Designing a nanobody against a DUF6966 protein

A tryptophan on a short stretch of helix is the landmark of this site on the DUF6966 domain-containing protein from Rhodopirellula sallentina. Around it lie an acidic loop and loops containing glycine and tyrosine. The binder was a nanobody, numbered here sequentially along its chain. All structures and binding effects below are model predictions, and experiments might show something different.

Target sequence: MNPEHRAAQLQTLIERLRRLVPILTADADCVWARHFANCLHRAETFADGFTQDDLNGLSSSVMSVYGGMGSFNDYVAYGAGGRPVDGFAGLCGDVYDAALNLRVIEAQP

Starting nanobody: EVQLVESGGGLVQTGDSLRLSCAASGSTVPFPLMAWFRQAPGKQRELVARVSKEGRTLYADFAKVRFTISRDTAKQTVYLQMSSLRPEDTAVYYCAVILGMRYYWGQGTQVTVSS

Modelled complex:
């Protein structure tokens, strides 16, 4: 992977987190809000330069709260009217996918 | 280990009231959040109401008028008072608590509202 492709992948994650974090932060009782806000801040510090280890660590941190029963996967965001936020599950999946795409799993030539 | 025991479900008629209770154990400190969810057949699980240890509440739109959530922090117990029940309230009602960054779920209690 060339560095410009990696930078574009990082920027995709940043854009997804910029949408997710305000939704979580609006809920004073969302226990994942601080975690994702920290991930976003850390991702933004990499905009001026990063190593693959930086991207792998960021990816692992984002993905660490996803999983099976009881994880962030069970959280649903609710708006002021008590209705689920439209498209929230999709956004959470987009964040996961963007984080996964930062990993280097390819064989070395 | 966090354990949750729901009670108070049953078969009632349209217009009846019902109070659900959930006793939680496995933490020496107050749970940051306690909640009720429900799941009707063929539907996704949805929030009914939740309450933080500071007393902040959030209700789903369908629940705002007819349901009241409360908690007893000393007993680590959460309640859902349901009034003016309708057939569309028929569901399995699940107690949930948050500890750390995880939800813990009860087994559920069935509420069935006949017309």
């Amino acid at each position: 992977m060339n560095p410009e492709h990696r930078a574009a992948q990082l920027q995709t994650l940043i854009e997804r987190l910029r949408r997710l974090v305000p939704i979580l932060t609006a809920d004073a009782d969302c226990v994942w809000a601080r975690h994702f806000a920290n991930c976003l801040h850390r991702a933004e510090t990499f905009a001026d330069g990063f190593t693959q280890d930086d991207l792998n660590g960021l990816s692992s941190s984002v993905m660490s709260v996803y999983g099976g029963m009881g994880s962030f996967n069970d959280y649903v965001a609710y708006g002021a009217g008590g209705r689920p936020v439209d498209g929230f599950a999709g956004l959470c999946g987009d964040v996961y996918d963007a984080a996964l795409n930062l990993r280097v799993i390819e064989a070395q030539p | 280990e966090v354990q949750l025991v729901e009670s108070g479900g049953g078969l009632v008629q349209t217009g009846d009231s019902l109070r659900l209770s959930c006793a939680a154990s496995g933490s020496t400190v107050p749970f940051p959040l306690m909640a009720w969810f429900r799941q009707a057949p063929g539907k996704q699980r949805e929030l009914v109401a939740r309450v933080s240890k500071e007393g902040r509440t959030l209700y789903a739109d369908f629940a705002k008028v007819r349901f009241t959530i409360s908690r007893d922090t000393a007993k680590q117990t959460v309640y859902l008072q349901m009034s003016s029940l309708r057939p569309e309230d028929t569901a399995v009602y699940y107690c949930a608590v948050i500890l750390g960054m995880r939800y813990y779920w009860g087994q559920g209690t069935q509420v069935t509202v006949s017309s």

At the start, the nanobody's CDR3 gathered I98, M101 and Y103 around target W32, while its R102 reached the target backbone at M69. In CDR2, R50 and R56 formed salt bridges with target D27 and D29. The framework joined in, with L47 against target Y78, D61 against G82 and R83, and W105 against M69 and D74. Each new design was built from the best so far, the incumbent, and compared with it. Substitutions always refer to the nanobody.

1. The first design combined S52P in CDR2 with R102H in CDR3, and it ranked far worse than the start. S52 had only grazed target D29, but R102 had rested on target G70 and hydrogen-bonded to the backbone of M69. Histidine may be too short to make that bond, and proline may have distorted CDR2. The variant had no reliable placement on the target, so neither idea could be checked.

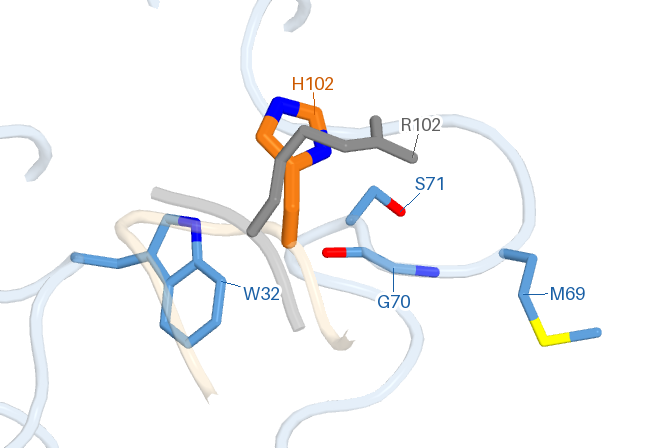
R102H near target W32, M69, G70 and S71, with the variant overlaid on the earlier pose, the old side chain gray, the new one orange and target residues blue. Dashes in these pictures mark polar contacts in a single prediction; the text counts only contacts that most of the models share.

2. S52N and R56I, both in CDR2, were strongly disfavored by the calculation. R56 had paired with target D29, and isoleucine offers a carboxylate neither charge nor a hydrogen bond. That loss seems a likelier cause than the polar swap at 52, although the two were not separated and the model settled on no clear binding mode.

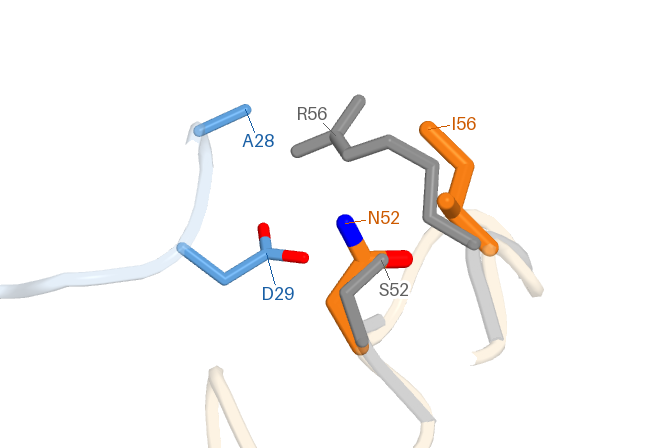
R56I and S52N beside target A28 and D29, overlaid on the earlier pose.

3. L33I in CDR1 and Y59W in CDR2 together ranked better, and this design became the incumbent. Isoleucine packed against target D29 as leucine had, and tryptophan skimmed target G82 as lightly as tyrosine. The visible gain was elsewhere, where the nanobody's M101 now touched target H35. A small shift in how the loops sat is plausible, but the contacts do not reveal which substitution mattered.

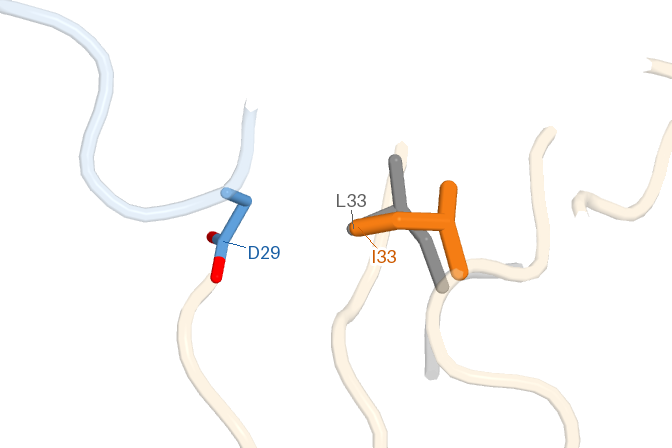
L33I next to target D29.

4. With L58F in CDR2 and Y103F in CDR3, the ranking was essentially unchanged, and neither substitution was kept. F58 still met target Y78 and also reached G82. F103 preserved the tyrosine's packing on target W32, G70, D74 and Y75 and its backbone hydrogen bond with G70, suggesting that the hydroxyl was dispensable. The nanobody's R50 gained a salt bridge to target D29, and its E54 no longer sat close to that like charge, yet these attractive changes brought no net benefit.

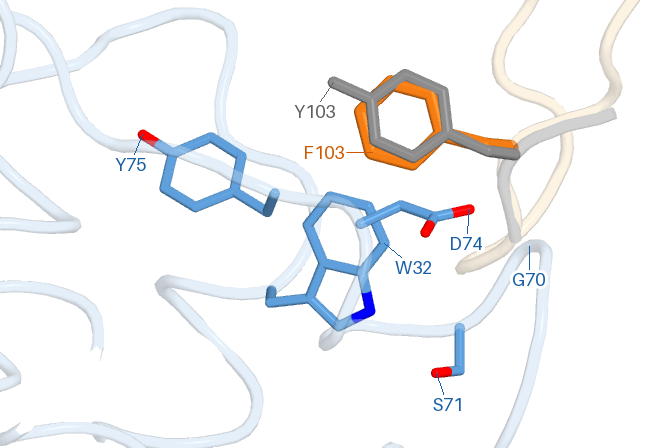
Y103F among target W32, G70, S71, D74 and Y75.

5. Two CDR3 substitutions, G100D and R102N, were expected to reduce affinity sharply. G100 had brushed target V31, so aspartate put bulk and charge near a hydrophobic side chain, and may also have restricted the loop. Asparagine at 102 can donate hydrogen bonds but has much less reach than arginine for the backbone of target M69. Either could explain why the predicted complex became uncertain.

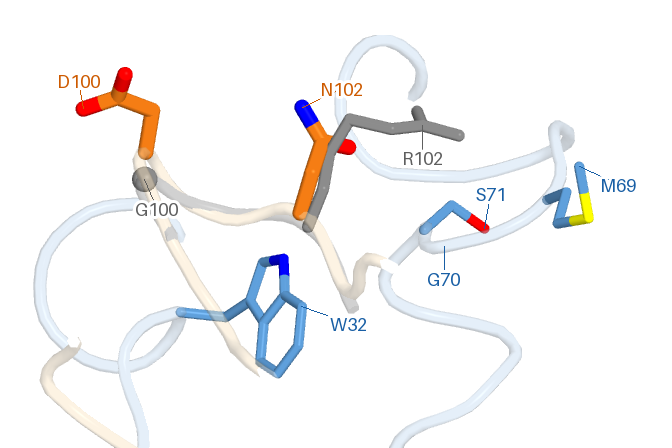
R102N and G100D with target W32, M69, G70 and S71.

6. This design carried R56G and L58T in CDR2 and ranked much lower. Glycine removed the side chain that had both packed on target D29 and balanced its charge. Threonine offered a smaller, more polar surface than the leucine that had leaned on target Y78. Weakening both contacts at once may be why no convincing pose emerged.

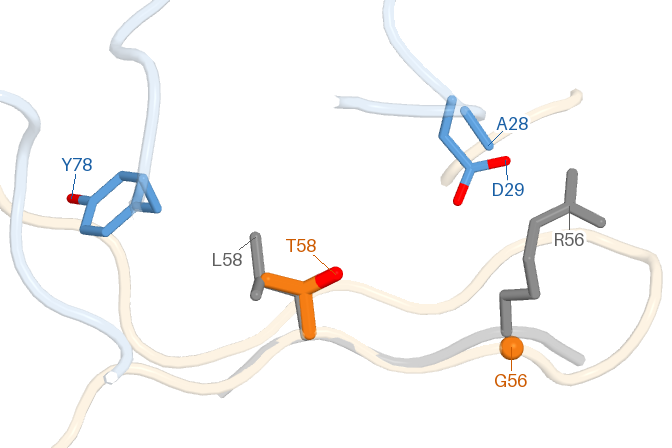
R56G and L58T near target A28, D29 and Y78, overlaid on the earlier pose.

7. M101V and Y103T, in CDR3, were expected to hurt considerably. The long, flexible M101 had touched target V31, W32, H35 and V65, with a backbone hydrogen bond to W32, and the ring of Y103 had packed on that same tryptophan. Two short, branched side chains probably could not cover this surface. The model could not place the variant with confidence.

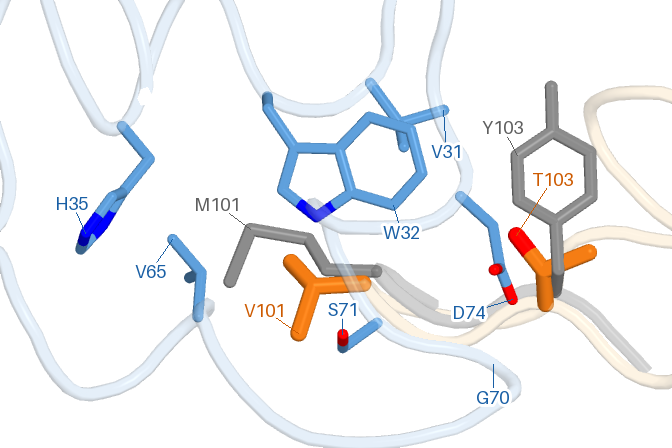
M101V and Y103T amid target V31, W32, H35, V65, G70, S71 and D74.

8. Pairing R56I in CDR2 with R102N in CDR3 gave a design that ranked far below the incumbent. It gave up the arginine that bridged to target D29 and the one that bonded to the backbone of target M69, and its binding mode was unresolved. Both substitutions had appeared in earlier low-ranking designs, but always with a partner, so their separate costs remained unknown.

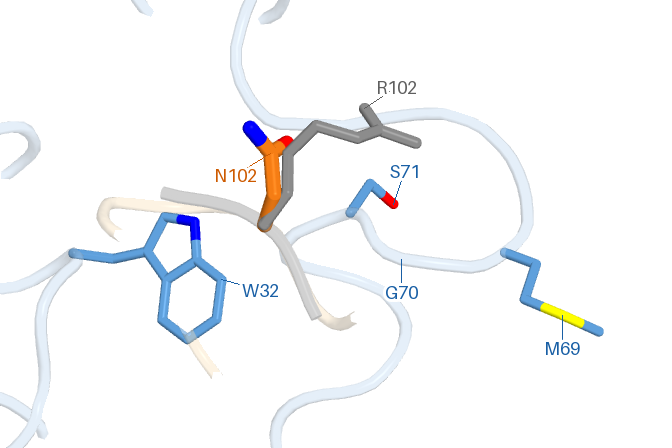
R102N by target W32, M69, G70 and S71, overlaid on the earlier pose.

9. Next came I33R in CDR1 and S52P in CDR2, a combination the calculation heavily disfavored. I33 had packed against target D29, with S52 just touching it. An arginine beside an aspartate sounds appealing, but no dependable pose showed such a pairing. The longer side chain may have crowded a region already served by the nanobody's R50 and R56, or proline may have bent CDR2 out of shape.

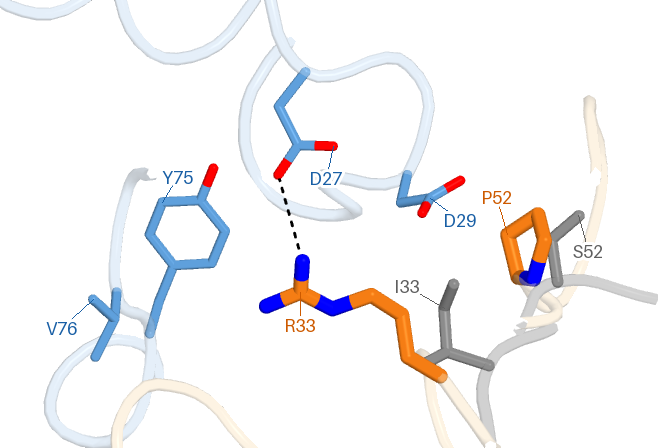
I33R and S52P with target D27, D29, Y75 and V76.

10. P32N in CDR1 and Y103F in CDR3 were expected to enhance affinity, and both were carried forward in a new incumbent. The nanobody's P32 had made no lasting contact, whereas N32 packed on target V31, and S52 now settled against target D29. F103 kept the contacts of the tyrosine. Since Y103F had been part of a neutral pair in design 4, P32N is the more tempting explanation, perhaps through freeing the CDR1 backbone, but it was never tested alone.

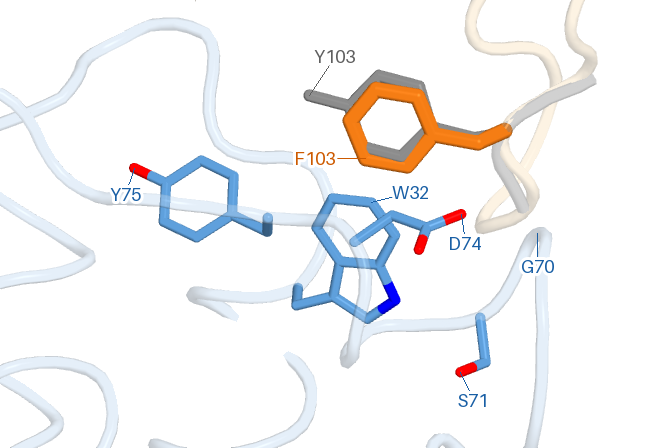
Y103F surrounded by target W32, G70, S71, D74 and Y75.

11. A design with R50P and S52G in CDR2 ranked far worse. Proline took away the salt bridge to target D27, and glycine took away the serine side chain that now lay against target D29. Both residues also alter backbone preferences, so the shape of CDR2 may have suffered as well. The predicted pose was too uncertain to tell.

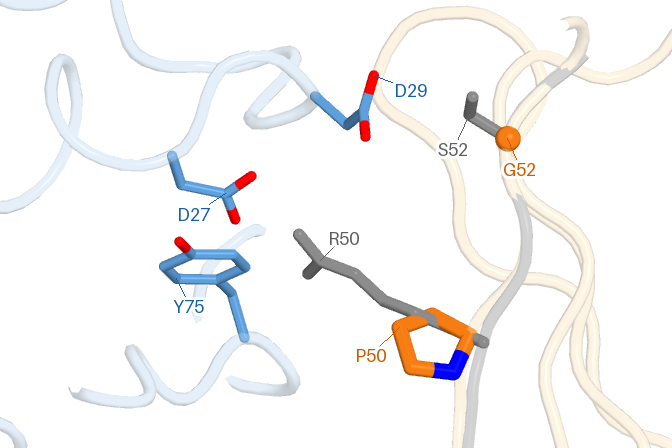
R50P and S52G near target D27, D29 and Y75, overlaid on the earlier pose.

12. The calculation strongly disfavored I33N in CDR1 together with R50Y in CDR2. Asparagine replaced the branched hydrocarbon that had packed on target D29. Tyrosine can hydrogen-bond to a carboxylate, but it cannot supply the positive charge that R50 had presented to target D27. With no trustworthy complex to inspect, a poorer fit to the acidic loop remains an inference.

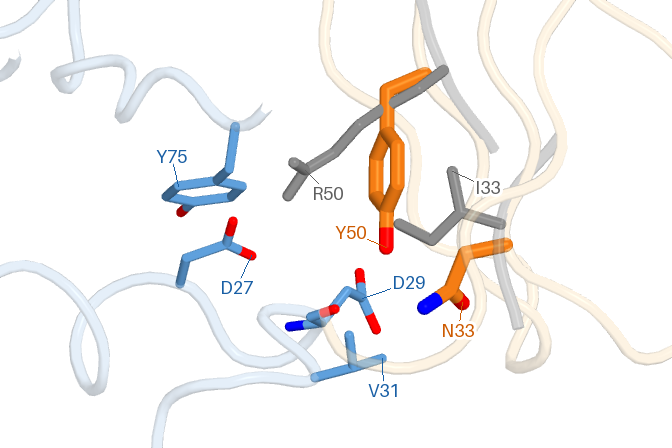
R50Y and I33N by target D27, D29, V31 and Y75, overlaid on the earlier pose.

13. R56L in CDR2 and R102K in CDR3 were expected to reduce affinity greatly. In the incumbent, R56 packed on target A28 and D29 and bridged to the latter, while R102 hydrogen-bonded to the backbone of target M69 and G70. Leucine has no charge, and lysine keeps the charge but lacks arginine's broad, flat array of donors. The variant found no well-defined pose, though with R56 also gone this was not a clean test of lysine.

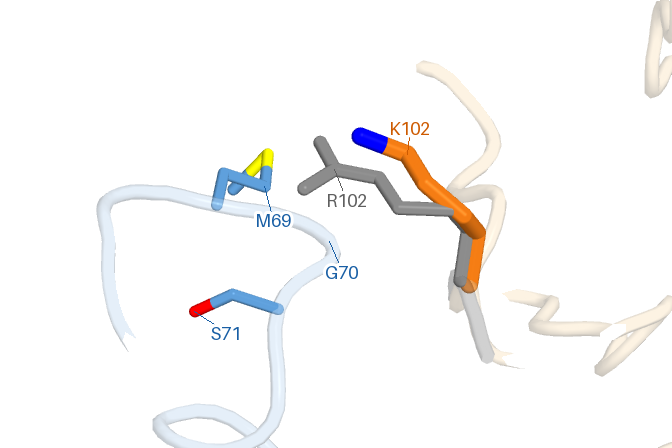
R102K beside target M69, G70 and S71.

14. After N32D in CDR1 and the reversion F103Y in CDR3, the design ranked much lower. The contacts do not explain it: D32 still packed on target V31, and Y103 made the same contacts as phenylalanine. Tyrosine had served in earlier incumbents, which casts suspicion on the aspartate. A new negative charge may be unwelcome so near the loop bearing target D27 and D29.

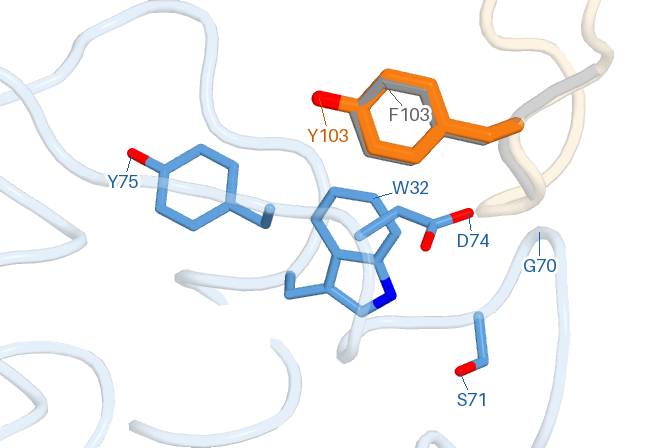
F103Y among target W32, G70, S71, D74 and Y75.

15. I33R in CDR1 with R50Y in CDR2 was expected to hurt badly. The pair in effect moved an arginine from position 50, where it had bridged to target D27, to position 33, where isoleucine had packed on target D29. Net charge was preserved, yet the model found no credible docking arrangement. This suggests that the placement of the charge matters as well as its presence.

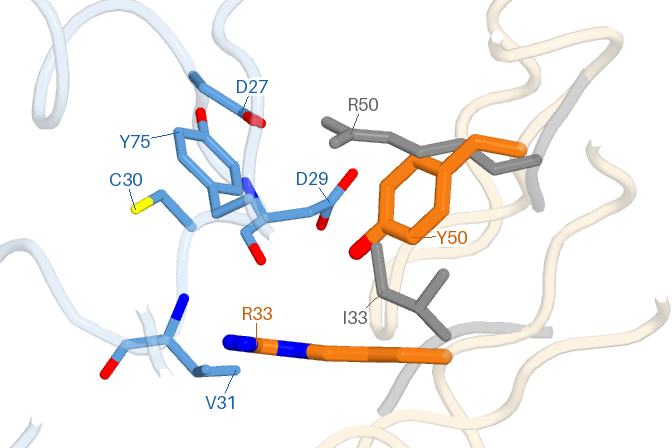
R50Y and I33R near target D27, D29, C30, V31 and Y75, overlaid on the earlier pose.

16. Introducing N32Y in CDR1 and R56F in CDR2 left the design ranked far worse. Y32 still packed on target V31, but F56 only skimmed target D29, losing the arginine's salt bridge and its packing on A28. The nanobody's S52 also lost its packing on D29, and its D61 lost the backbone hydrogen bond to target G82. The interface appears to have loosened around CDR2, though the bulkier residue at 32 may have contributed.

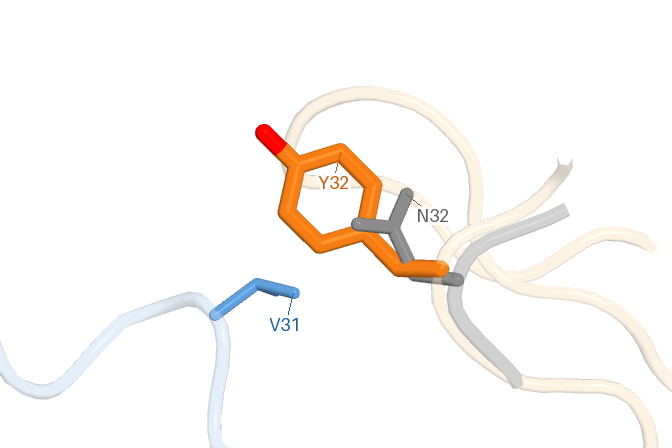
N32Y against target V31.

17. S52R in CDR2 and F103L in CDR3 were disfavored by a wide margin. The small S52 had fitted against target D29, where arginine may have lacked room. Leucine stayed hydrophobic but gave up the flat ring that had packed on target W32, G70, D74 and Y75. No secure pose was obtained, and the cost could not be divided between them.

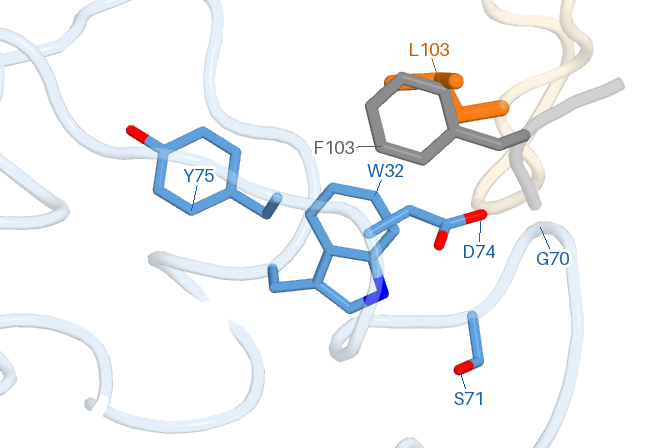
F103L with target W32, G70, S71, D74 and Y75.

The best design overall was design 10, carrying P32N, L33I, Y59W and Y103F. It ranked far better than the start, and its interface was predicted with confidence.

Final nanobody: EVQLVESGGGLVQTGDSLRLSCAASGSTVPFNIMAWFRQAPGKQRELVARVSKEGRTLWADFAKVRFTISRDTAKQTVYLQMSSLRPEDTAVYYCAVILGMRFYWGQGTQVTVSS

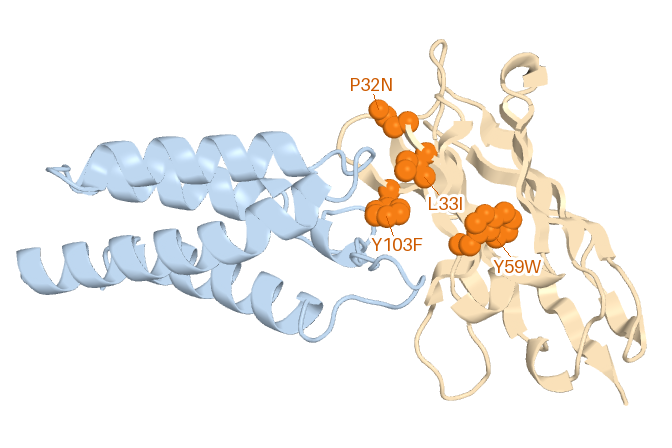
The final complex, with the target pale blue, the nanobody pale orange and the side chains that differ from the start as orange spheres.

For this target, the predictions favor hydrophobic cover around W32, supplied by the nanobody's I98, a long M101 and an aromatic ring at 103, either phenylalanine or tyrosine. They favor arginines at nanobody positions 50 and 56, facing target D27 and D29, and at 102, facing the backbone of target M69 and G70. Near target D29 and V31, the preferred combination was a neutral asparagine at 32, isoleucine at 33 and a small serine at 52. Target Y78 accepted leucine or phenylalanine at 58. The framework contacts of L47, D61 and W105 were present in the final design but were never varied.

The predictions argue against replacing the interface arginines, shrinking 101 and 103, adding acid at 32 or 100, putting proline into CDR2, or forcing arginine into 33 or 52. Because every design changed two residues, these cautions rest on pairs, and no single substitution's effect was established.